# Tuning a Minibinder Against a Viral NUDIX Protein

The target is a NUDIX family protein from Iridoviridae, possibly one domain of a longer chain. The binder is a 79-residue minibinder.

Target sequence: MALCKCCTFYTWNYIKSNEWVGFSEERRMKAGGIILHNGKILIVQTREKKWGFPKGGIETSENVIKCAEREVLEETSLSLSFEDSNKIRISDVTFYVKYLNEDPPDLNLGMIKNPGNDCTGIGWIRLGCLKKMVEKSNSHSDPVLNRSIRMFMKKYAYFF

Starting binder sequence: MSKEEIKLLEKVLSFAEKAKSSGMSEEDFVKFLKDFLKKQPGDLGNEAMVIVDLAASVEASYDDFIKGLKEFIKDEKAQ

Here is the predicted structure of the unmutated complex.
């Protein structure tokens, strides 16, 4: 299932890390950001496959807010504070919701494109376009959108 | 959602219906709602604030917002 043609997305091939990475079976609570600007929402692609909100596992030395801020920075290059942001929980992820009133800085793809970084794509999607993609994805055995973003849209789509 | 949160959304719905009938601008209504929700104790107003931000980001009309909020409340009560 292809992404929307009327919105701009950047994609690149996954860049393998040269370092050997051990096995990890630990399930962690996650945090991330739902970032809105001008009727659009920021989404990222993981390992050339599914699209969703920037998110990741909470590390031992950080709290939930710092995890969300770090994951957004790493996956989108945006340095945002969530200290005054409202939050919602979807499954094992706490998402901070931030509405940007002013134009955000340009996305720094050079900062995101690093060996071992799972992020392989990014773009601002119009909420109406995302709603249509979710409707198509619900009937597909291998959906383009990950579970978190589908659950978010199922709950809140009434409002856009 | 808790019963207290649902009651808060029902109050927001009532405010929206009154604001529409009185001719209040949508911009002024959003400012009123955000101020009202910020004054709620603890985390009570968090989800309502998210809903307001989503509707405002797409410049929803009163009718769109009222319809959406009715459906959202209906679904939350059915859980």
């Amino acid at each position: 299932m292809a992404l929307c043609k009327c919105c701009t997305f950047y994609t690149w091939n996954y860049i393998k890390s040269n370092e050997w990475v051990g096995f990890s079976e630990e399930r962690r609570m996650k945090a991330g950001g739902i970032i809105l600007h001008n009727g659009k929402i920021l989404i990222v692609q993981t390992r050339e496959k599914k699209w969703g909100f920037p998110k990741g596992g909470i590390e031992t030395s950080e709290n939930v807010i710092k995890c969300a801020e770090r994951e957004v920075l790493e996956e989108t290059s945006l340095s945002l504070s969530f200290e005054d942001s409202n939050k919602i929980r979807i499954s094992d992820v706490t998402f901070y919701v931030k509405y940007l009133n002013e134009d955000p800085p340009d996305l720094n793809l050079g900062m995101i494109k690093n060996p071992g970084n799972d992020c392989t794509g990014i773009g601002w999607i119009r909420l109406g376009c995302l709603k249509k993609m979710v409707e198509k994805s619900n009937s597909h055995s291998d959906p383009v959108l990950n579970r978190s973003i589908r659950m978010f849209m199922k709950k809140y789509a009434y409002f856009f | 959602m808790s019963k207290e949160e649902i009651k808060l959304l029902e109050k927001v719905l009532s405010f929206a219906e009154k604001a529409k009938s009185s001719g209040m601008s949508e911009e002024d209504f959003v400012k009123f709602l955000k101020d009202f929700l910020k004054k709620q104790p603890g985390d009570l107003g968090n989800e309502a604030m998210v809903i307001v931000d989503l509707a405002a980001s797409v410049e929803a009309s009163y009718d769109d917002f009222i319809k959406g909020l009715k459906e959202f409340i209906k679904d939350e009560k059915a859980q």

Every structure here is a computed model, and every effect on binding is an estimate that no experiment has tested.

## What does the binder face?

The target offers a largely greasy, aromatic surface. Strands supply L36, I88, V97 and Y99, helices supply L127, F152 and Y156, and a loop supplies Y158, F159 and F160. Polar features lie among them: N86, the backbone around G39, and the positive charges of K87 and K155.

The binder meets this surface with two helices. On helix 3, L54 reaches L36, F152, Y156 and F160, while E47 pairs with K155. On helix 4, L69 and F72 cover F159, and D75 hydrogen-bonds to Y158. This starting design is the first baseline.

## Trial 1: V50T

Is this binder improved by V50T? Binder V50, on helix 3, packs against target I88 and V97.

Prediction: It appears not; binding worsens. T50 gains a hydrogen bond to N86 and touches I88 and Y156, but leaves V97. Perhaps the polar contact doesn't repay the lost greasy one. V50 stays in the baseline.

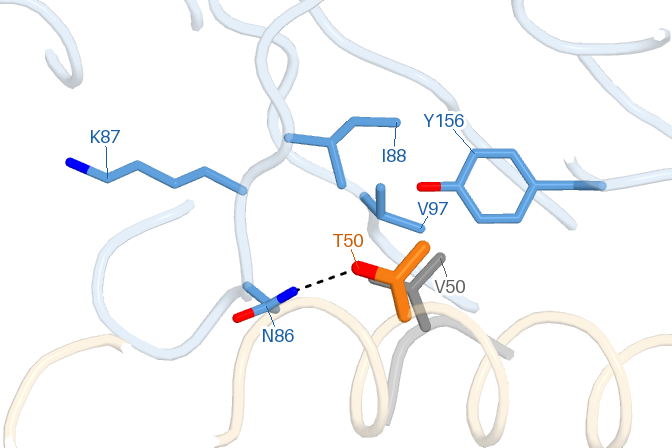
V50T on the binder, with target residues N86, K87, I88, V97 and Y156; the old side chain is gray, the new one orange and the target blue. Each close-up shows one of several predicted models, with close polar atoms joined by dashes; some don't hold up in repeat predictions, and the text doesn't count them.

## Trial 2: E47A and A55Q

Could E47A with A55Q give the binder a tighter hold on the target? E47 forms a salt bridge with K155 and a hydrogen bond to Y156. A55, also on helix 3, only grazes F159.

Prediction: No, a much looser hold. Neither new residue makes a steady contact. Losing the charge pairing with K155 is a likely cause, though the two mutations are not separated. The baseline is unchanged.

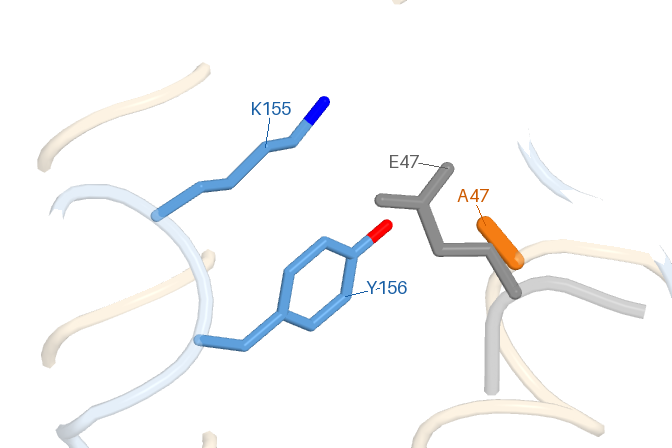
E47A on the binder, beside target residues K155 and Y156.

## Trial 3: L69Q and F72A

Does L69Q with F72A render the binder less effective at binding the target? On helix 4, L69 packs on F159, and F72 spans K155, Y156, Y158 and F159.

Prediction: Yes, far less effective. Q69 has no steady contact and A72 keeps only Y158. The pair probably strips away too much greasy surface, with the shares of blame unknown. Both original residues remain.

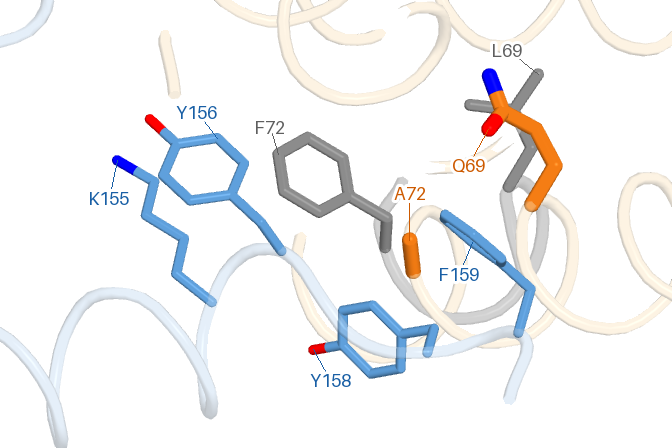
L69Q and F72A on the binder, with target residues K155, Y156, Y158 and F159.

## Trial 4: A60M

Does A60M sacrifice binding strength? A60 sits in the loop between helices 3 and 4 and has no steady target contact.

Prediction: No, strength is preserved. M60 now packs on F159, as does nearby F65, yet these added contacts bring no clear gain. The baseline keeps A60.

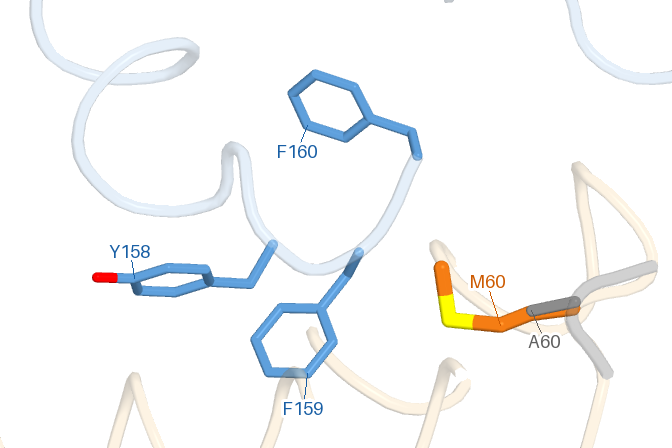
A60M on the binder, near target residues Y158, F159 and F160.

## Trial 5: N46R and L69E

Is this binder improved by N46R with L69E? N46, on helix 3, packs on N86; L69 packs on F159.

Prediction: It appears not; binding worsens greatly. R46 sits close to K87, which is also positive, and E69 exchanges F159 for a hydrogen bond to Y158. Like-charge repulsion and a lost greasy contact may both contribute, but the trial can't divide them. The baseline stands.

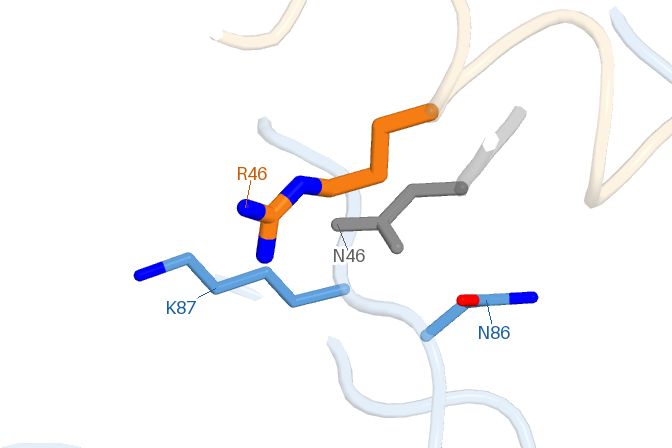
N46R on the binder, beside target residues N86 and K87.

## Trial 6: S57T and A60M

Could S57T with A60M give the binder a tighter hold on the target? S57, on helix 3, packs on Y99 and shares a backbone-to-backbone hydrogen bond with G39. A60 again starts without a steady contact.

Prediction: Yes, a tighter hold. T57 keeps those contacts, adds packing on L36, and its side chain hydrogen-bonds to the backbone of G39. M60 packs on F159. Since A60M alone changed little, T57's extra methyl group may matter, but S57T is never tested alone. Both mutations enter the baseline.

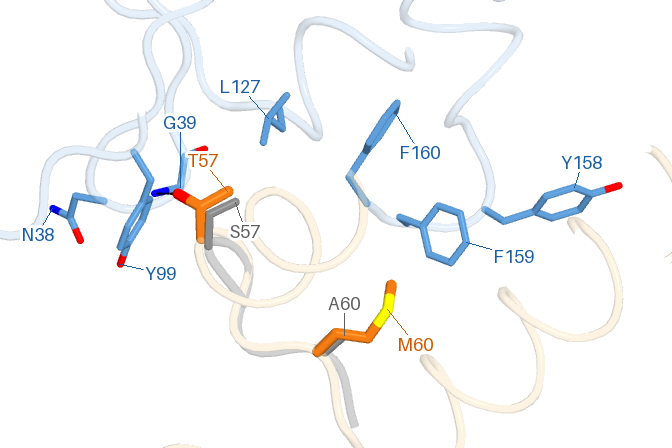
S57T and A60M on the binder, with target residues N38, G39, Y99, L127, Y158, F159 and F160.

## Trial 7: G68I and L69Y

Does G68I with L69Y render the binder less effective at binding the target? On helix 4, G68 lies near Y158 and F159 with little contact, while L69 packs on F159.

Prediction: Yes, far less effective. I68 packs on Y158 and F159, and Y69 holds F159, but F65 loses F159, F72 loses Y156 and D75 loses its packing on Y158. The added bulk may disturb its neighbors. Neither mutation is kept.

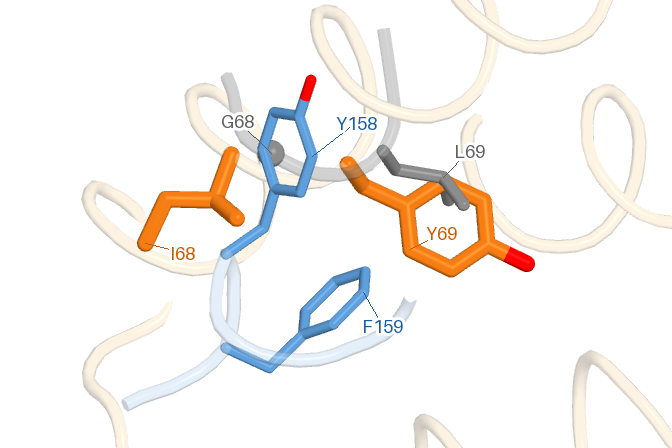
G68I and L69Y on the binder, against target residues Y158 and F159.

## Trial 8: L54V and E76S

Does L54V with E76S sacrifice binding strength? L54 packs on L36, F152, Y156 and F160 from helix 3. E76, on helix 4, lies only marginally near K155.

Prediction: No, strength is preserved. V54 touches only F159 and F160, and S76 has no steady contact. The contacts don't explain why so much lost packing costs so little. The baseline retains L54 and E76.

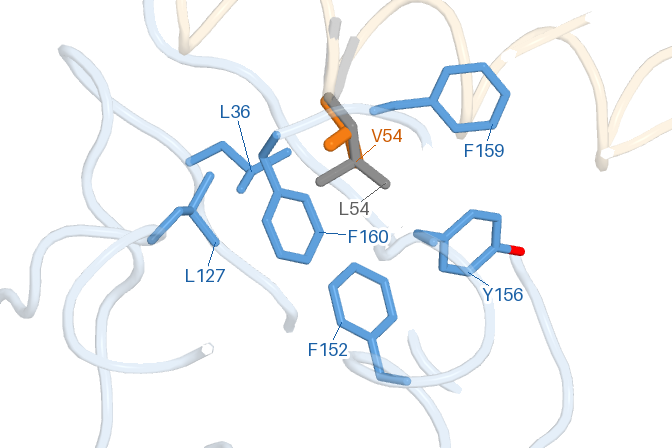
L54V on the binder, with target residues L36, L127, F152, Y156, F159 and F160.

## Trial 9: V50T, with T57 and M60 in place

Is this binder improved by V50T? The mutation returns in a changed baseline, where V50 packs on V97 and Y156.

Prediction: It appears so. T50 hydrogen-bonds to N86 and packs on I88 and Y156, while the backbone of N46 also gains a hydrogen bond to N86. T50's own contacts match those of the first trial, so they don't explain the reversal; the altered surroundings may. T50 joins the baseline.

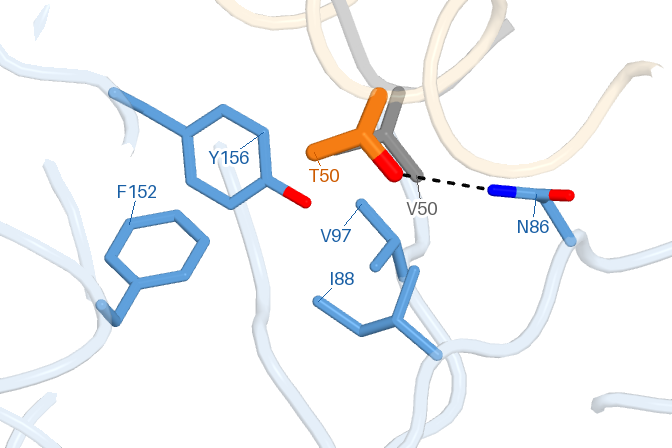
V50T on the binder, with target residues N86, I88, V97, F152 and Y156.

## Trial 10: D53E and T57D

Could D53E with T57D give the binder a tighter hold on the target? D53, on helix 3, packs on Y99. T57 packs on L36 and Y99 and hydrogen-bonds to the backbone of N38 and G39.

Prediction: No, a much looser hold. E53 makes little contact. D57 keeps hydrogen bonds to N38 and G39 and adds one to Y99, but loses L36 and the backbone-to-backbone bond with G39. A charge beside greasy L36 is a plausible problem, though the mutations came together. The baseline is unchanged.

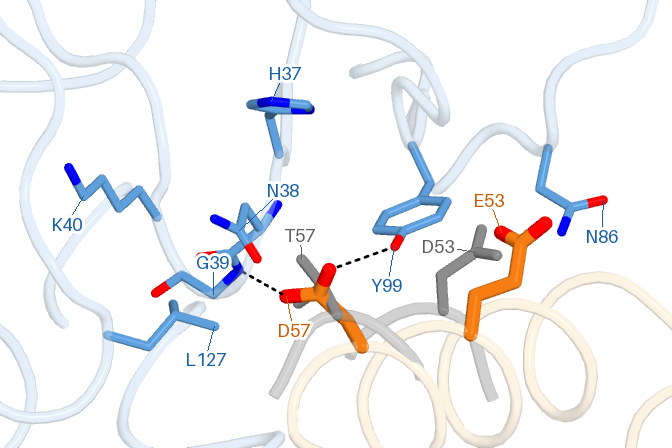
D53E and T57D on the binder, with target residues H37, N38, G39, K40, N86, Y99 and L127.

## Trial 11: V58S

Does V58S render the binder less effective at binding the target? V58, near the end of helix 3, packs on L127 and F160.

Prediction: No; equally effective. S58 keeps F160, loses L127, and its side chain hydrogen-bonds to the backbone of F159. That bond may offset the lost greasy contact. V58 stays.

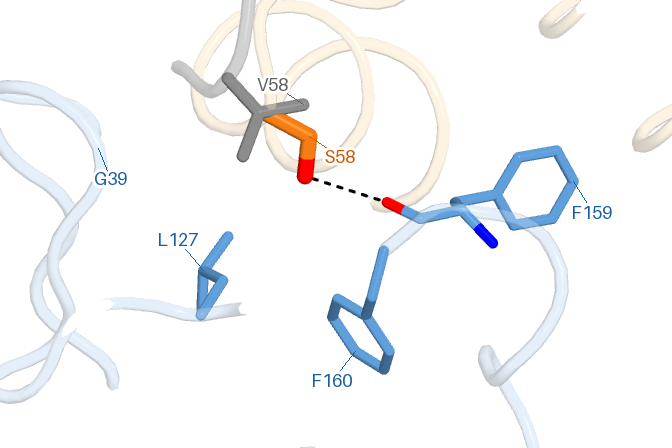
V58S on the binder, near target residues G39, L127, F159 and F160.

## Trial 12: F65Y

Does F65Y sacrifice binding strength? F65, at the start of helix 4, packs on F159.

Prediction: No, strength is preserved. Y65 still packs on F159, plausibly because it keeps the aromatic ring, and its added hydroxyl finds no target partner. F65 remains in the baseline.

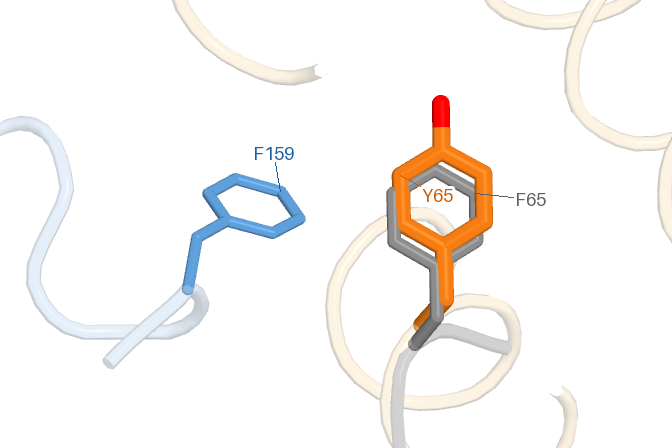
F65Y on the binder, beside target residue F159.

## Trial 13: G68Y

Is this binder improved by G68Y? G68 still has only marginal contact with Y158 and F159.

Prediction: It appears not; binding worsens greatly. Y68 packs on F159 and F160 and hydrogen-bonds to the backbone of Y156. In exchange, F65 and L69 lose F159, and V58 loses F160. This suggests that a large side chain here displaces useful neighbors. G68 stays.

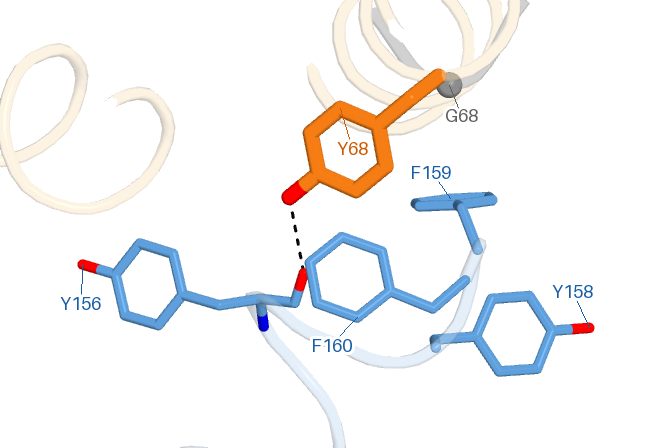
G68Y on the binder, with target residues Y156, Y158, F159 and F160.

## Trial 14: N46E and D53I

Could N46E with D53I give the binder a tighter hold on the target? N46 packs on N86, to which its backbone also hydrogen-bonds, and its side chain bonds to the backbone of K87. D53 packs on Y99.

Prediction: No, the hold stays similar. E46 keeps both hydrogen bonds but loses its packing on N86; I53 exchanges Y99 for V97. Gains and losses may cancel. The baseline keeps N46 and D53.

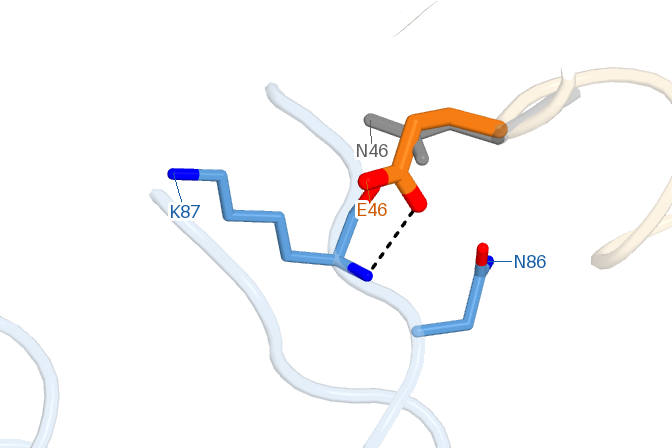
N46E on the binder, beside target residues N86 and K87.

## Trial 15: E47H and D53L

Does E47H with D53L render the binder less effective at binding the target? E47 has its salt bridge with K155 and hydrogen bond to Y156; D53 packs on Y99.

Prediction: No, more effective. H47 keeps the bond to Y156 but gives up the salt bridge, which E76 now forms with K155. L53 packs on both V97 and Y99. Leucine's greasy side chain suits that patch better than a charge, a likely but unisolated benefit. Both mutations enter the baseline.

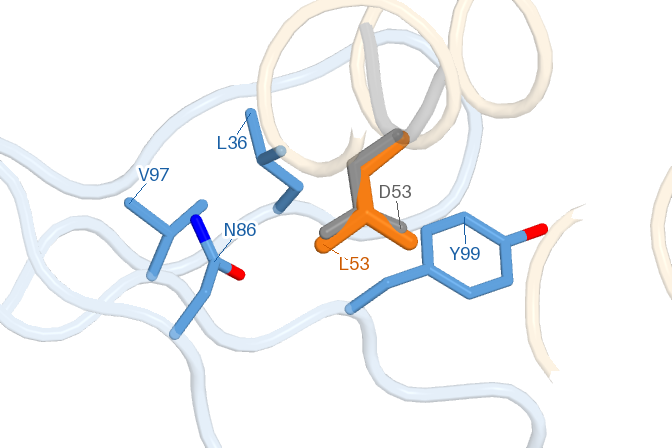
D53L on the binder, with target residues L36, N86, V97 and Y99.

## Trial 16: H47Y

Does H47Y sacrifice binding strength? H47 hydrogen-bonds to Y156.

Prediction: Yes, strength is sacrificed. Y47 packs on K155 instead, and the bond to Y156 disappears. That lost polar contact is the likeliest reason. H47 stays.

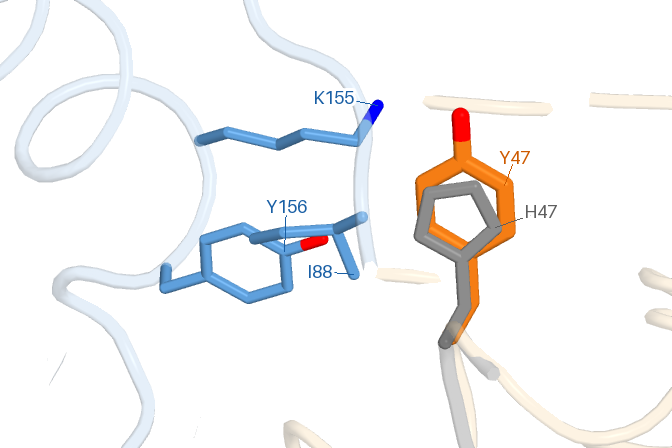
H47Y on the binder, with target residues I88, K155 and Y156.

## Trial 17: D43W and H47W

Is this binder improved by D43W with H47W? D43, in the loop before helix 3, comes only marginally near K87; H47 hydrogen-bonds to Y156.

Prediction: It appears not; binding worsens greatly. W43 finds no steady contact. W47 packs on Y156 without the hydrogen bond, and E76 loses its salt bridge with K155. Those polar losses may explain the drop, but the mutations are not separated. The baseline holds.

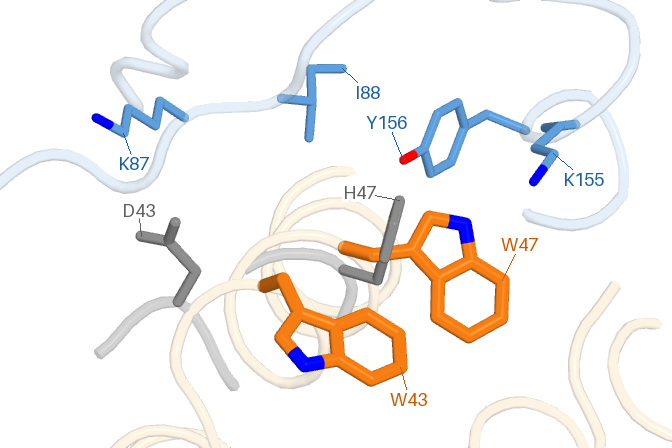
D43W and H47W on the binder, with target residues K87, I88, K155 and Y156.

## Which design is the overall best?

It is the baseline set in trial 15, carrying E47H, V50T, D53L, S57T and A60M. It is predicted to bind far better than the starting design, and its modeled interface is confident.

Final binder sequence: MSKEEIKLLEKVLSFAEKAKSSGMSEEDFVKFLKDFLKKQPGDLGNHAMTIVLLAATVEMSYDDFIKGLKEFIKDEKAQ

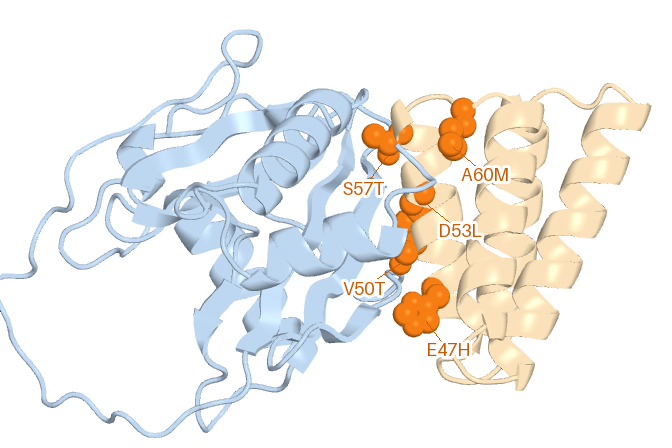
The whole final complex, with the target pale blue, the binder pale orange and the side chains that differ from the start shown as orange spheres.

## What does this target want from a binder?

The predictions favor a greasy helix 4 face against F159 and Y158. Leucine at 69 and phenylalanine at 72 look valuable, although every mutation there came in a losing pair. Position 65 accepts phenylalanine or tyrosine. Position 68 favors glycine: tyrosine alone is costly, and isoleucine fails alongside L69Y.

On helix 3, threonine at 57 suits the edge formed by L36, Y99 and G39, while aspartate there appears in a losing pair. Leucine at 53 fits V97 and Y99, though its benefit is tied to H47. Position 47 favors a side chain that hydrogen-bonds to Y156; tyrosine loses that bond and ranks worse. A partner for K155 also seems useful, from E47 at first and from E76 later.

Threonine at 50 can reach N86, but its value depends on the surrounding design. Positions 54 and 58 tolerate smaller residues, with L54V tested only beside E76S. Near K87, adding positive charge at 46 looks risky, though that evidence also comes from a pair. Above all, the predictions favor judging a new contact by what its neighbors lose.